Side-chain changes in a nanobody against a periplasmic heavy metal sensor

The target was a periplasmic heavy metal sensor from unclassified Nitrospirota, or possibly one domain of it: MKRWAISMLVLGTLGTPGPTSAEKPCDDYPESKRKRCETVWKRINADAASEMAQFGRTQLKRRQEGTISQEQHLRENMAFIKHSAEKRLELLSEQMGKK

The starting nanobody, numbered sequentially like the target, was: QVQLQESGGGLVQPGGSLRLSCAASGFTYLNTVDSWVRQAPGEGREWVSAIIVWGGTTYYADSVKGRFTIARDNVKNTLYLLMDSLKSDDTAVYYCARLVFGTRRGTGLVIWGQGTQVTVSS

Structure prediction before any mutation:
């Protein structure tokens, strides 16, 4: 229990107060490429949505059946979100590098 | 830019109810875990509740389970915490927090609101 709560609290030590653009990967591109980046990023996320929804349904069933604890459920979901986001960022970089 | 702003705190008697709101100004649905965290005077931050963007999956600390409800309205881009059966031990500043994964920096980013005071006192 305390270890699970500590894992959630570790999130606060890395946060910056106030507004940030860190969740918008297209802010790192020149203004001339930003609209194209946003279009590509939106499509990449839309393409991933069904996989993420399927994962979510599977995990919720395991949680409801008691096969995994609340802590394990959260940890696995966070790991999946992280992995999926990393793959999508890699795809964005590849597609923005093409003509 | 993403900014979070809490509202709905106040003074309430034991056994009372409050609804906290957290309005977000920027949003990505697939990369976030939204949560409520509280801090009582002279104490560290205590995690209260979390919700994952997909599937409506929710999580609660044992101290609030059955009394508090986290909810999210994606149309209004707003996170809620419904608090029932409030006790004096619930007195704290309540923050909403958004954990965003998959940023260009490669690590999770936490965005914090400014906090709203909840005081439960007779």
């Amino acid at each position: 229990m305390k270890r699970w709560a500590i894992s959630m609290l570790v999130l606060g030590t890395l946060g910056t107060p106030g507004p940030t653009s860190a969740e918008k990967p297209c802010d790192d591109y020149p203004e001339s490429k930003r609209k194209r980046c946003e279009t590509v990023w939106k499509r990449i996320n839309a393409d991933a949505a069904s996989e993420m929804a399927q994962f979510g349904r599977t995990q919720l069933k395991r949680r409801q059946e008691g096969t995994i604890s609340q802590e394990q459920h959260l940890r696995e979901n966070m790991a999946f979100i992280k992995h999926s986001a990393e793959k999508r960022l890699e795809l964005l970089s590849e597609q923005m590098g093409k003509k | 830019q993403v900014q979070l702003q809490e509202s709905g705190g106040g003074l309430v008697q034991p056994g009372g109810s409050l609804r906290l709101s957290c309005a977000a100004s920027g949003f990505t649905y697939l990369n976030t875990v939204d949560s409520w965290v509280r801090q009582a005077p002279g104490e560290g931050r205590e995690w209260v509740s979390a919700i994952i963007v997909w599937g409506g999956t929710t999580y609660y600390a044992d101290s609030v389970k059955g009394r508090f409800t986290i909810a999210r309205d994606n149309v209004k881009n707003t996170l809620y915490l419904l608090m029932d059966s409030l006790k004096s031990d619930d007195t704290a500043v309540y923050y909403c927090a958004r954990l965003v994964f998959g940023t260009r920096r490669g690590t999770g980013l936490v965005i914090w609101g400014q906090g709203t005071q909840v005081t439960v006192s007779s």

All structures and binding effects described here were computed, not measured.

The first design combined Y59L in CDR2 with G106N in CDR3. Binder Y59 had rested against target Q70, H73 and L74 and hydrogen-bonded to H73 and N77, while G106 grazed target E86. The predicted grip loosened, and the starting sequence was retained. No reliable binding arrangement emerged, plausibly because leucine lacks tyrosine's ring and hydroxyl.

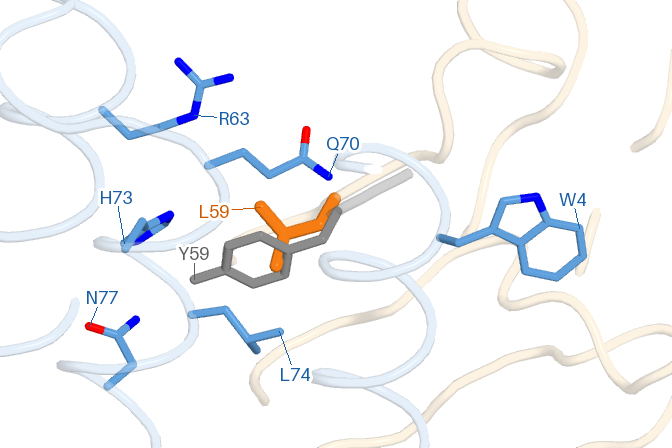
Y59L is shown near target Q70, H73, L74 and N77, with the old side chain gray, the new one orange and target residues blue. These views use one predicted model apiece and draw its polar contacts as dashes; the discussion ignores those that don't recur across predictions.

The second design introduced N31D, G55D and T57S. Binder N31, in CDR1, had hydrogen-bonded to target R88; in CDR2, G55 had no stable partner and T57 lay against target H73. Predicted affinity stood above that of the starting design, and all three changes were kept. D31 formed a salt bridge with target R88 and touched I81, D55 and S57 made only light contacts, and binder R104 gained a backbone hydrogen bond to target E23. Pairing the arginine with a negative charge was a likely contributor, although it was not tested alone.

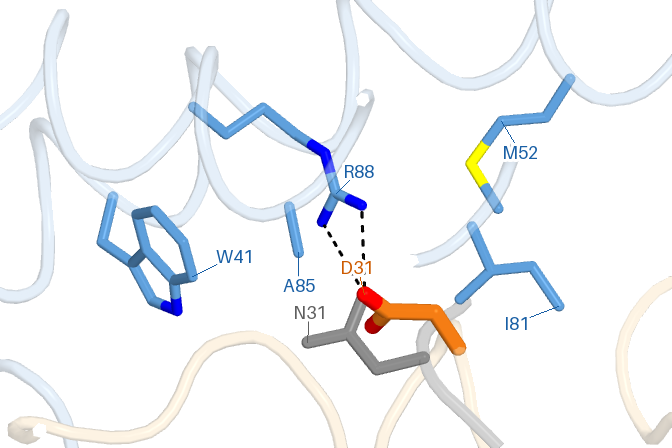
N31D is shown with target I81, A85 and R88.

The third design carried D31W, T58Y and L109W. Binder D31 had paired with target R88, T58 had a backbone hydrogen bond with target R63, and L109 skimmed target A22 and E23. Modelled binding was much weaker than in the best design so far, and the changes were dropped. The nanobody could not be placed with confidence, perhaps because a bulky, neutral indole had replaced the charge facing R88.

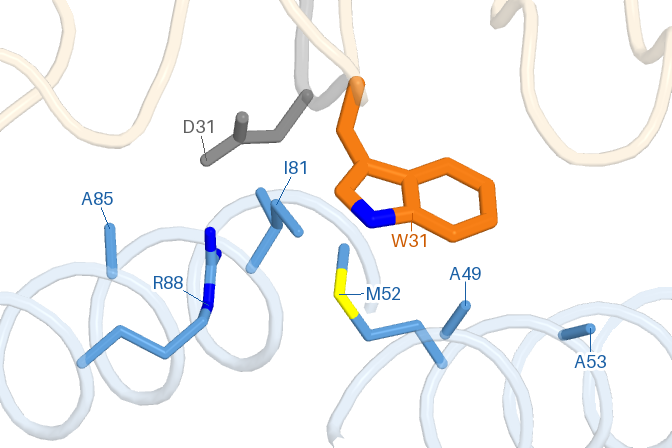
D31W is shown with target M52, I81 and R88.

The fourth design paired W54F in CDR2 with V110L in CDR3. Binder W54 had contacted target M52, N77 and I81, whereas V110 just reached target T13. In a word, the prediction was better, and both changes were carried forward. F54 sat against target M52, G56 and I81, and L110 met target L14 and G15, although binder W112 lost its contact with L14. The smaller ring may have fitted this largely nonpolar patch more easily, or leucine's longer reach may have helped.

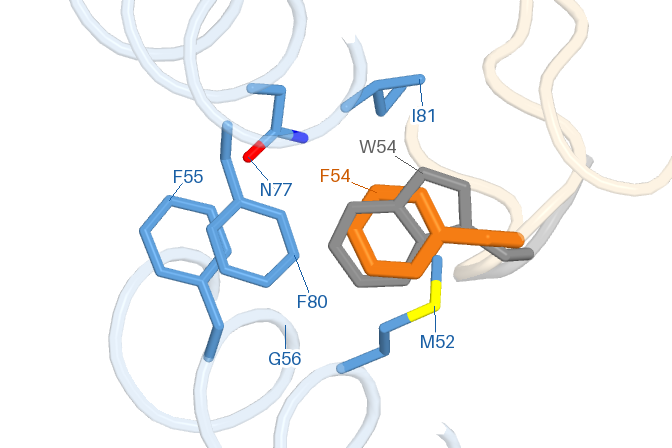
W54F is shown with target M52, G56, N77 and I81.

The fifth design made the changes F54I and G108E. Binder F54 had covered target M52, G56 and I81, and G108, in CDR3, brushed target G15 and T16. The computed interface became weaker, so neither was kept. I54 held M52 and I81 but lost G56, while E108 formed a salt bridge with target K82. One reading was that the new charge pair could not make up for losing a flat aromatic face.

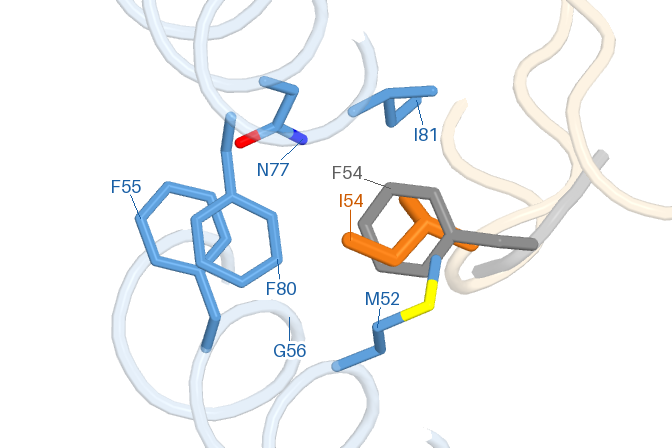
F54I is shown with target M52, G56 and I81.

In the sixth design, the binder was altered by Y29F in CDR1 and L109G in CDR3. Y29 had lightly touched target A22, E23 and K24, and L109 target T16 and G18. The predicted grip stayed about as it was, and the changes were not adopted. F29 leaned on target E23, and G109 had no lasting contact, suggesting that the leucine had contributed little.

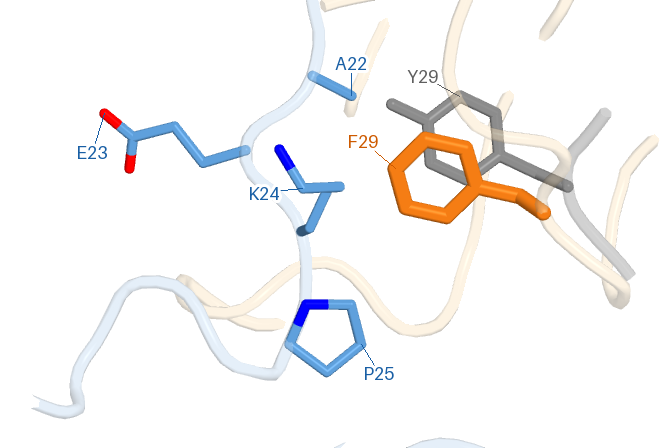
Y29F is shown with target A22, E23 and K24.

The seventh design shortened two side chains through S57G and L99V. Binder S57 had grazed target H73 and N77, and L99, in CDR3, target M78. Predicted affinity fell below that of the best design so far, which was retained. Both new residues made only marginal contacts. Despite some gains elsewhere, binder I52 lost target I81 and binder Y59 lost its hydrogen bond to target N77, so the cost may have been indirect.

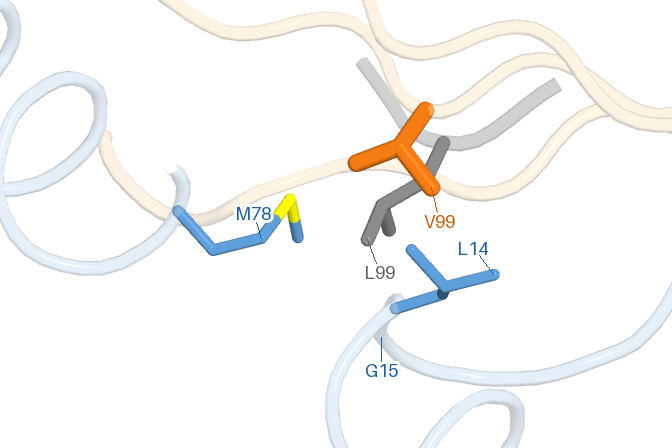
L99V is shown with target L14, G15 and M78.

The eighth design combined F27Y, Y29F and S57R. Binder F27 had rested on target K24, with Y29 skimming the same loop and S57 lying near target H73 and N77. Modelled binding was far weaker, and the set was discarded. Both rings contacted K24, while R57 reached target L60 and H73 but came close to target R63. Repulsion between the arginines was a plausible cause, particularly as Y29F had appeared tolerable earlier.

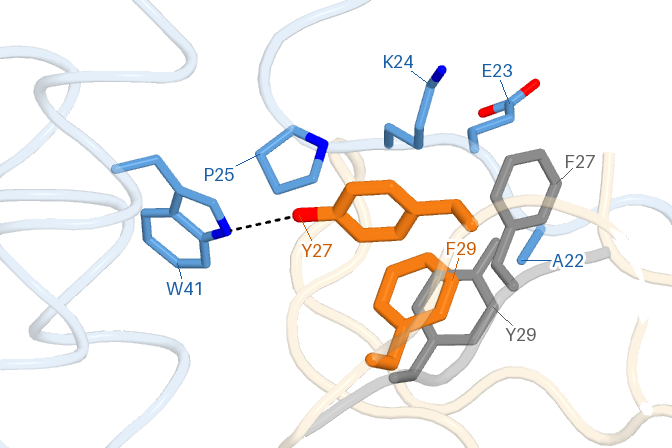
Y29F and F27Y are shown with target A22, E23 and K24.

The ninth design introduced D31V and L110F. Binder D31 had engaged target R88 and I81, and L110 had lain against target L14 and G15. The computed verdict was worse, and both changes were rejected. The nanobody shifted, leaving V31 without a stable contact and F110 only brushing target V10. Loss of the salt bridge, of the leucine's packing, or of both probably accounted for this.

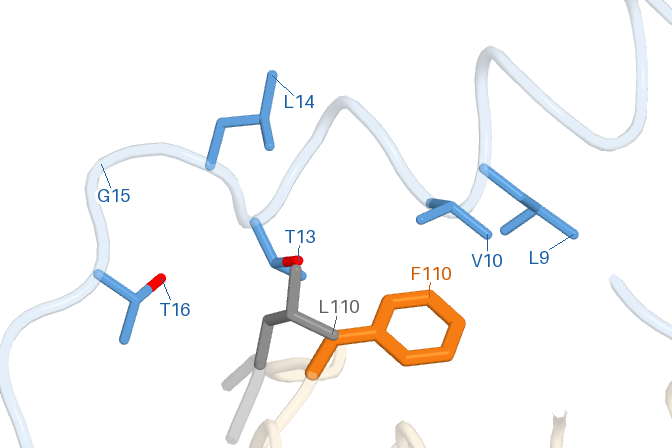
L110F is shown with target V10, L14 and G15.

The tenth design carried Y29I, F54L and L110Y. Binder Y29 had bordered target A22 to K24, F54 had contacted target M52, G56 and I81, and L110 target L14 and G15. The predicted interface became much weaker, and nothing was carried forward. Without a dependable model of the complex the cause was uncertain, though removing the ring at 54 and adding one at 110 both echoed earlier setbacks.

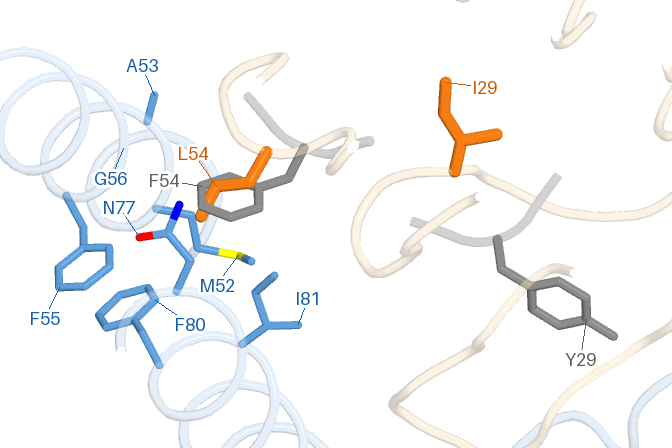
F54L and Y29I are shown with target M52, F55, G56 and I81.

In the eleventh design, the binder received D31V, V33W and L99I. D31 had bridged to target R88, while V33 and L99 both grazed target M78, and V33 also I81. The expected grip loosened sharply, and the changes were dropped. No trustworthy placement was found. The charge pair was necessarily gone, and tryptophan may also have crowded the target helix bearing M78 and I81.

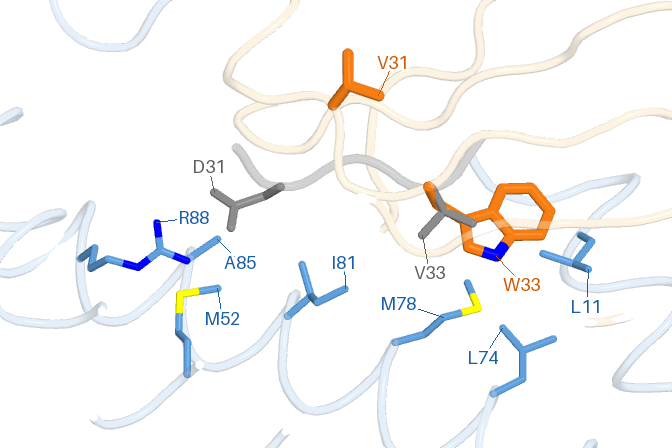
D31V and V33W are overlaid on the earlier design's pose, with target M78, I81 and R88.

The twelfth design changed CDR3 through F101Y and L109E. Binder F101 had pressed against target I81 and K82, and L109 had just reached target T16 and G18. Predicted affinity rose above that of the best design so far, and both were kept. Y101 preserved the ring's contacts, and E109 skimmed target A22 and E23. Binder Q1, W47 and F54 gained contacts with target S7 (W47), S21 (Q1) and F55 (F54), while others lapsed, including the hydrogen bond from binder Y59 to target H73. These exchanges did not clearly explain the gain.

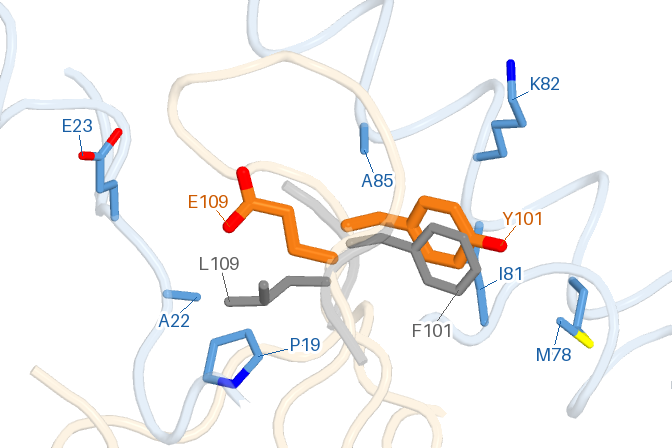
F101Y and L109E are shown with target A22, E23, I81 and K82.

The thirteenth design combined Y29S, I52L and T103L. Binder I52, in CDR2, had contacted target N77; Y29 lightly touched target K24, and T103, in CDR3, target A22, E23, P25 and L89. Modelled binding was stronger, and all three were adopted. L52 spanned target N77, M78 and I81, and binder F54 gained target F80. Since S29 had no regular partner and L103 remained peripheral, leucine's fit against the helix at position 52 was the likeliest explanation, though not an isolated one.

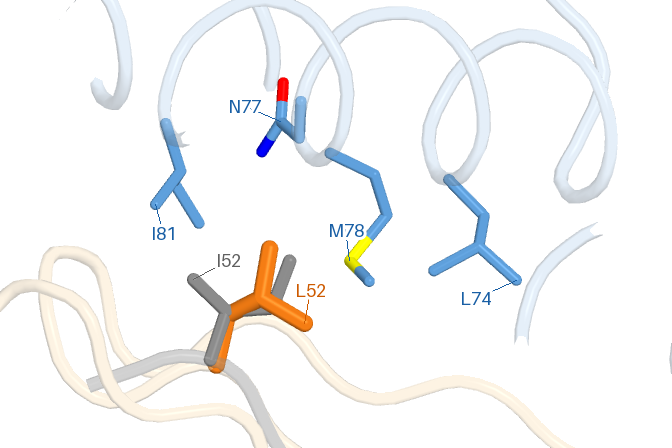
I52L is shown with target N77, M78 and I81.

The fourteenth design introduced V53L, F54Y and L103H. Binder V53 had no stable contact, F54 nestled among target M52, F55, G56, N77, F80 and I81, and L103 brushed target E23 to P25. In short, the prediction was worse, and the set was discarded. L53 remained unengaged, and Y54 and H103 hydrogen-bonded to target N77 and the A22 backbone, respectively. However, Y54 lost target F55 and binder D55 lost target G56. The new bonds may not have repaid the cost of burying polar groups.

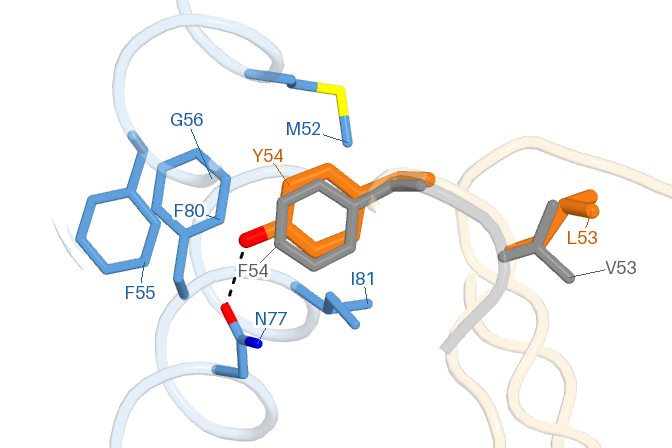
F54Y and V53L are shown with target M52, F55, N77 and F80.

The fifteenth design joined F54Y with L99F and G106D. Binder F54 had occupied the same patch, L99 rested on target L14, and G106 grazed target K82 and E86. The computed interface became far weaker, and none was retained. In a shifted arrangement, Y54 again bonded to target N77 but lost F55 and G56, F99 met target M78, and D106 found no lasting partner. The hydroxyl may again have been unfavorable, with added bulk at 99 or lost flexibility at 106 deepening the loss.

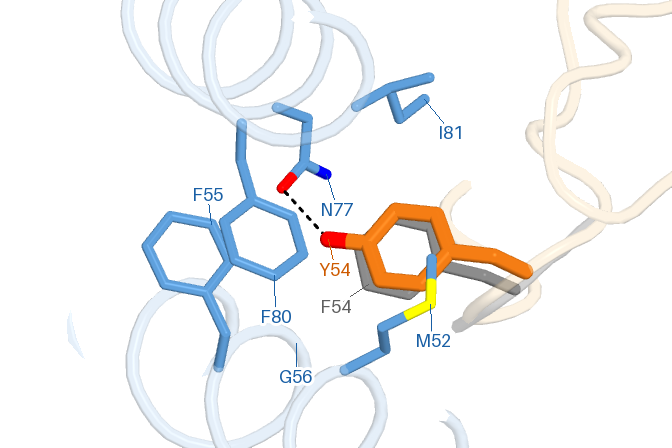
F54Y is shown with target F55, G56, N77 and I81.

In the sixteenth design, the binder was altered by F54I and G102V. F54 had lain between the target helices bearing M52 and I81, while G102, in CDR3, skimmed target P25, W41, A85 and L89. The predicted grip loosened greatly, and both changes were rejected. V102 contacted target W41 and A85, but I54 lost target F55, G56 and N77, and binder Y59 lost its hydrogen bond to N77. Isoleucine again seemed unable to cover the ring's surface, and valine may have strained the loop.

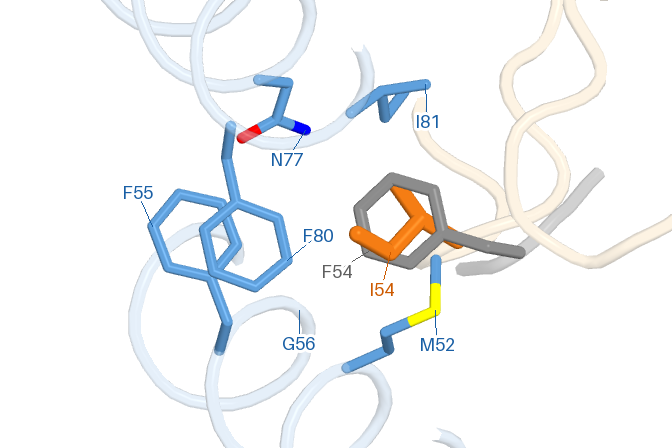
F54I is shown with target M52, F55, F80 and I81.

The seventeenth design paired L30I in CDR1 with V100D in CDR3. Binder L30 had rested on target M52, and V100 had no consistent contact. Predicted affinity stood above that of the best design so far, and both were kept. I30 still met M52, and D100 remained unengaged. The nanobody shifted, with its Q1 hydrogen-bonding to target S21 and its W47 meeting target L9. Yet binder K65 approached the like-charged target R63, F54 lost target G56 and Y59 lost its bond to target N77, so the contacts left the improvement unexplained.

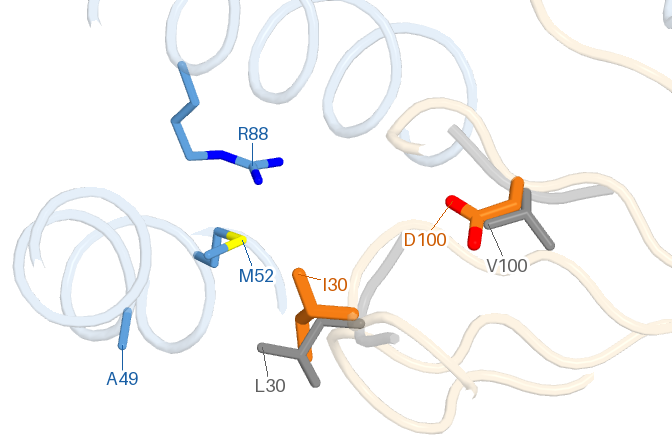
L30I and V100D are shown with target A49, M52 and R88.

The eighteenth design carried D55Y, Y59T and L99M. Binder D55 had touched target G56 and hydrogen-bonded to N77, Y59 lay along target Q70, H73 and L74, and L99 grazed target L9 and M78. Modelled binding was much weaker, and the changes were dropped. No reliable complex was obtained, possibly because CDR2 had lost both a polar contact and a broad packing surface.

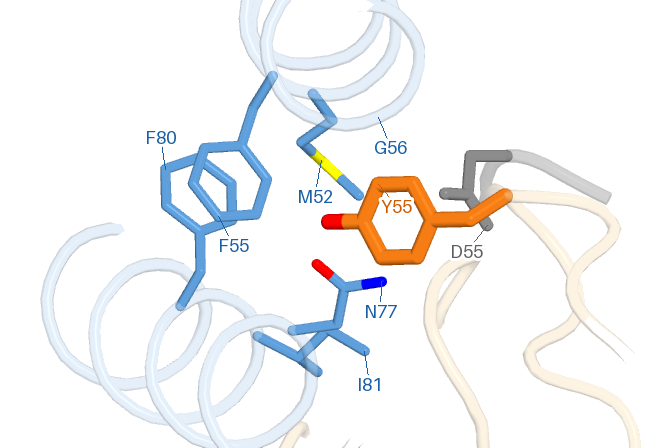
D55Y is shown with target F55, G56 and N77.

The seventeenth design was the best overall, with a confidently modelled interface and far better predicted binding than the start. It carried Y29S, L30I, N31D, I52L, W54F, G55D, T57S, V100D, F101Y, T103L, L109E and V110L, giving the sequence: QVQLQESGGGLVQPGGSLRLSCAASGFTSIDTVDSWVRQAPGEGREWVSAILVFDGSTYYADSVKGRFTIARDNVKNTLYLLMDSLKSDDTAVYYCARLDYGLRRGTGELIWGQGTQVTVSS

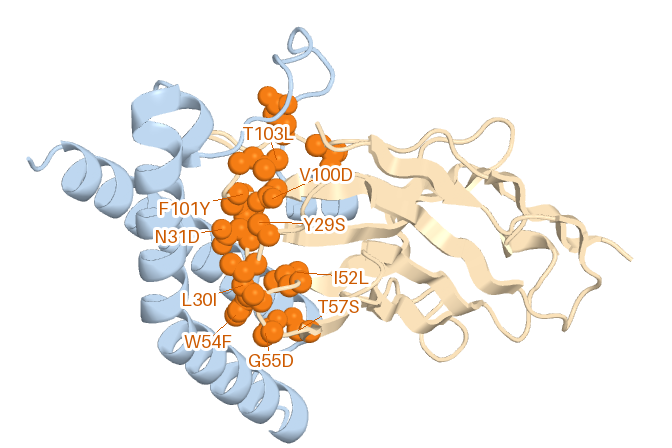
The final complex is shown with the target pale blue, the binder pale orange and side chains that differ from the start as orange spheres.

Because changes always came in groups, preferences at single positions remained inferences. The predictions favored a binder that covered the target's helical face around M52, F55, M78, F80 and I81, using phenylalanine at 54, leucine at 52, an aliphatic residue at 30 and an aromatic ring at 101. Around this core they favored aspartate at 31 opposite target R88, aspartate at 55 beside target N77, and tyrosine at 59 along target Q70, H73 and L74. Serine at 57 and leucines at 99 and 110 also belonged to the better designs, whereas binder positions 29 and 109 accepted quite different side chains.

The predictions disfavored designs that put a hydrophobic residue at 31, an aliphatic residue or tyrosine at 54, or an aromatic ring at 110, as well as those that removed the ring at 59 or placed arginine at 57 near target R63. Added hydrogen bonds or salt bridges did not rescue predicted binding when packing around binder position 54 was reduced.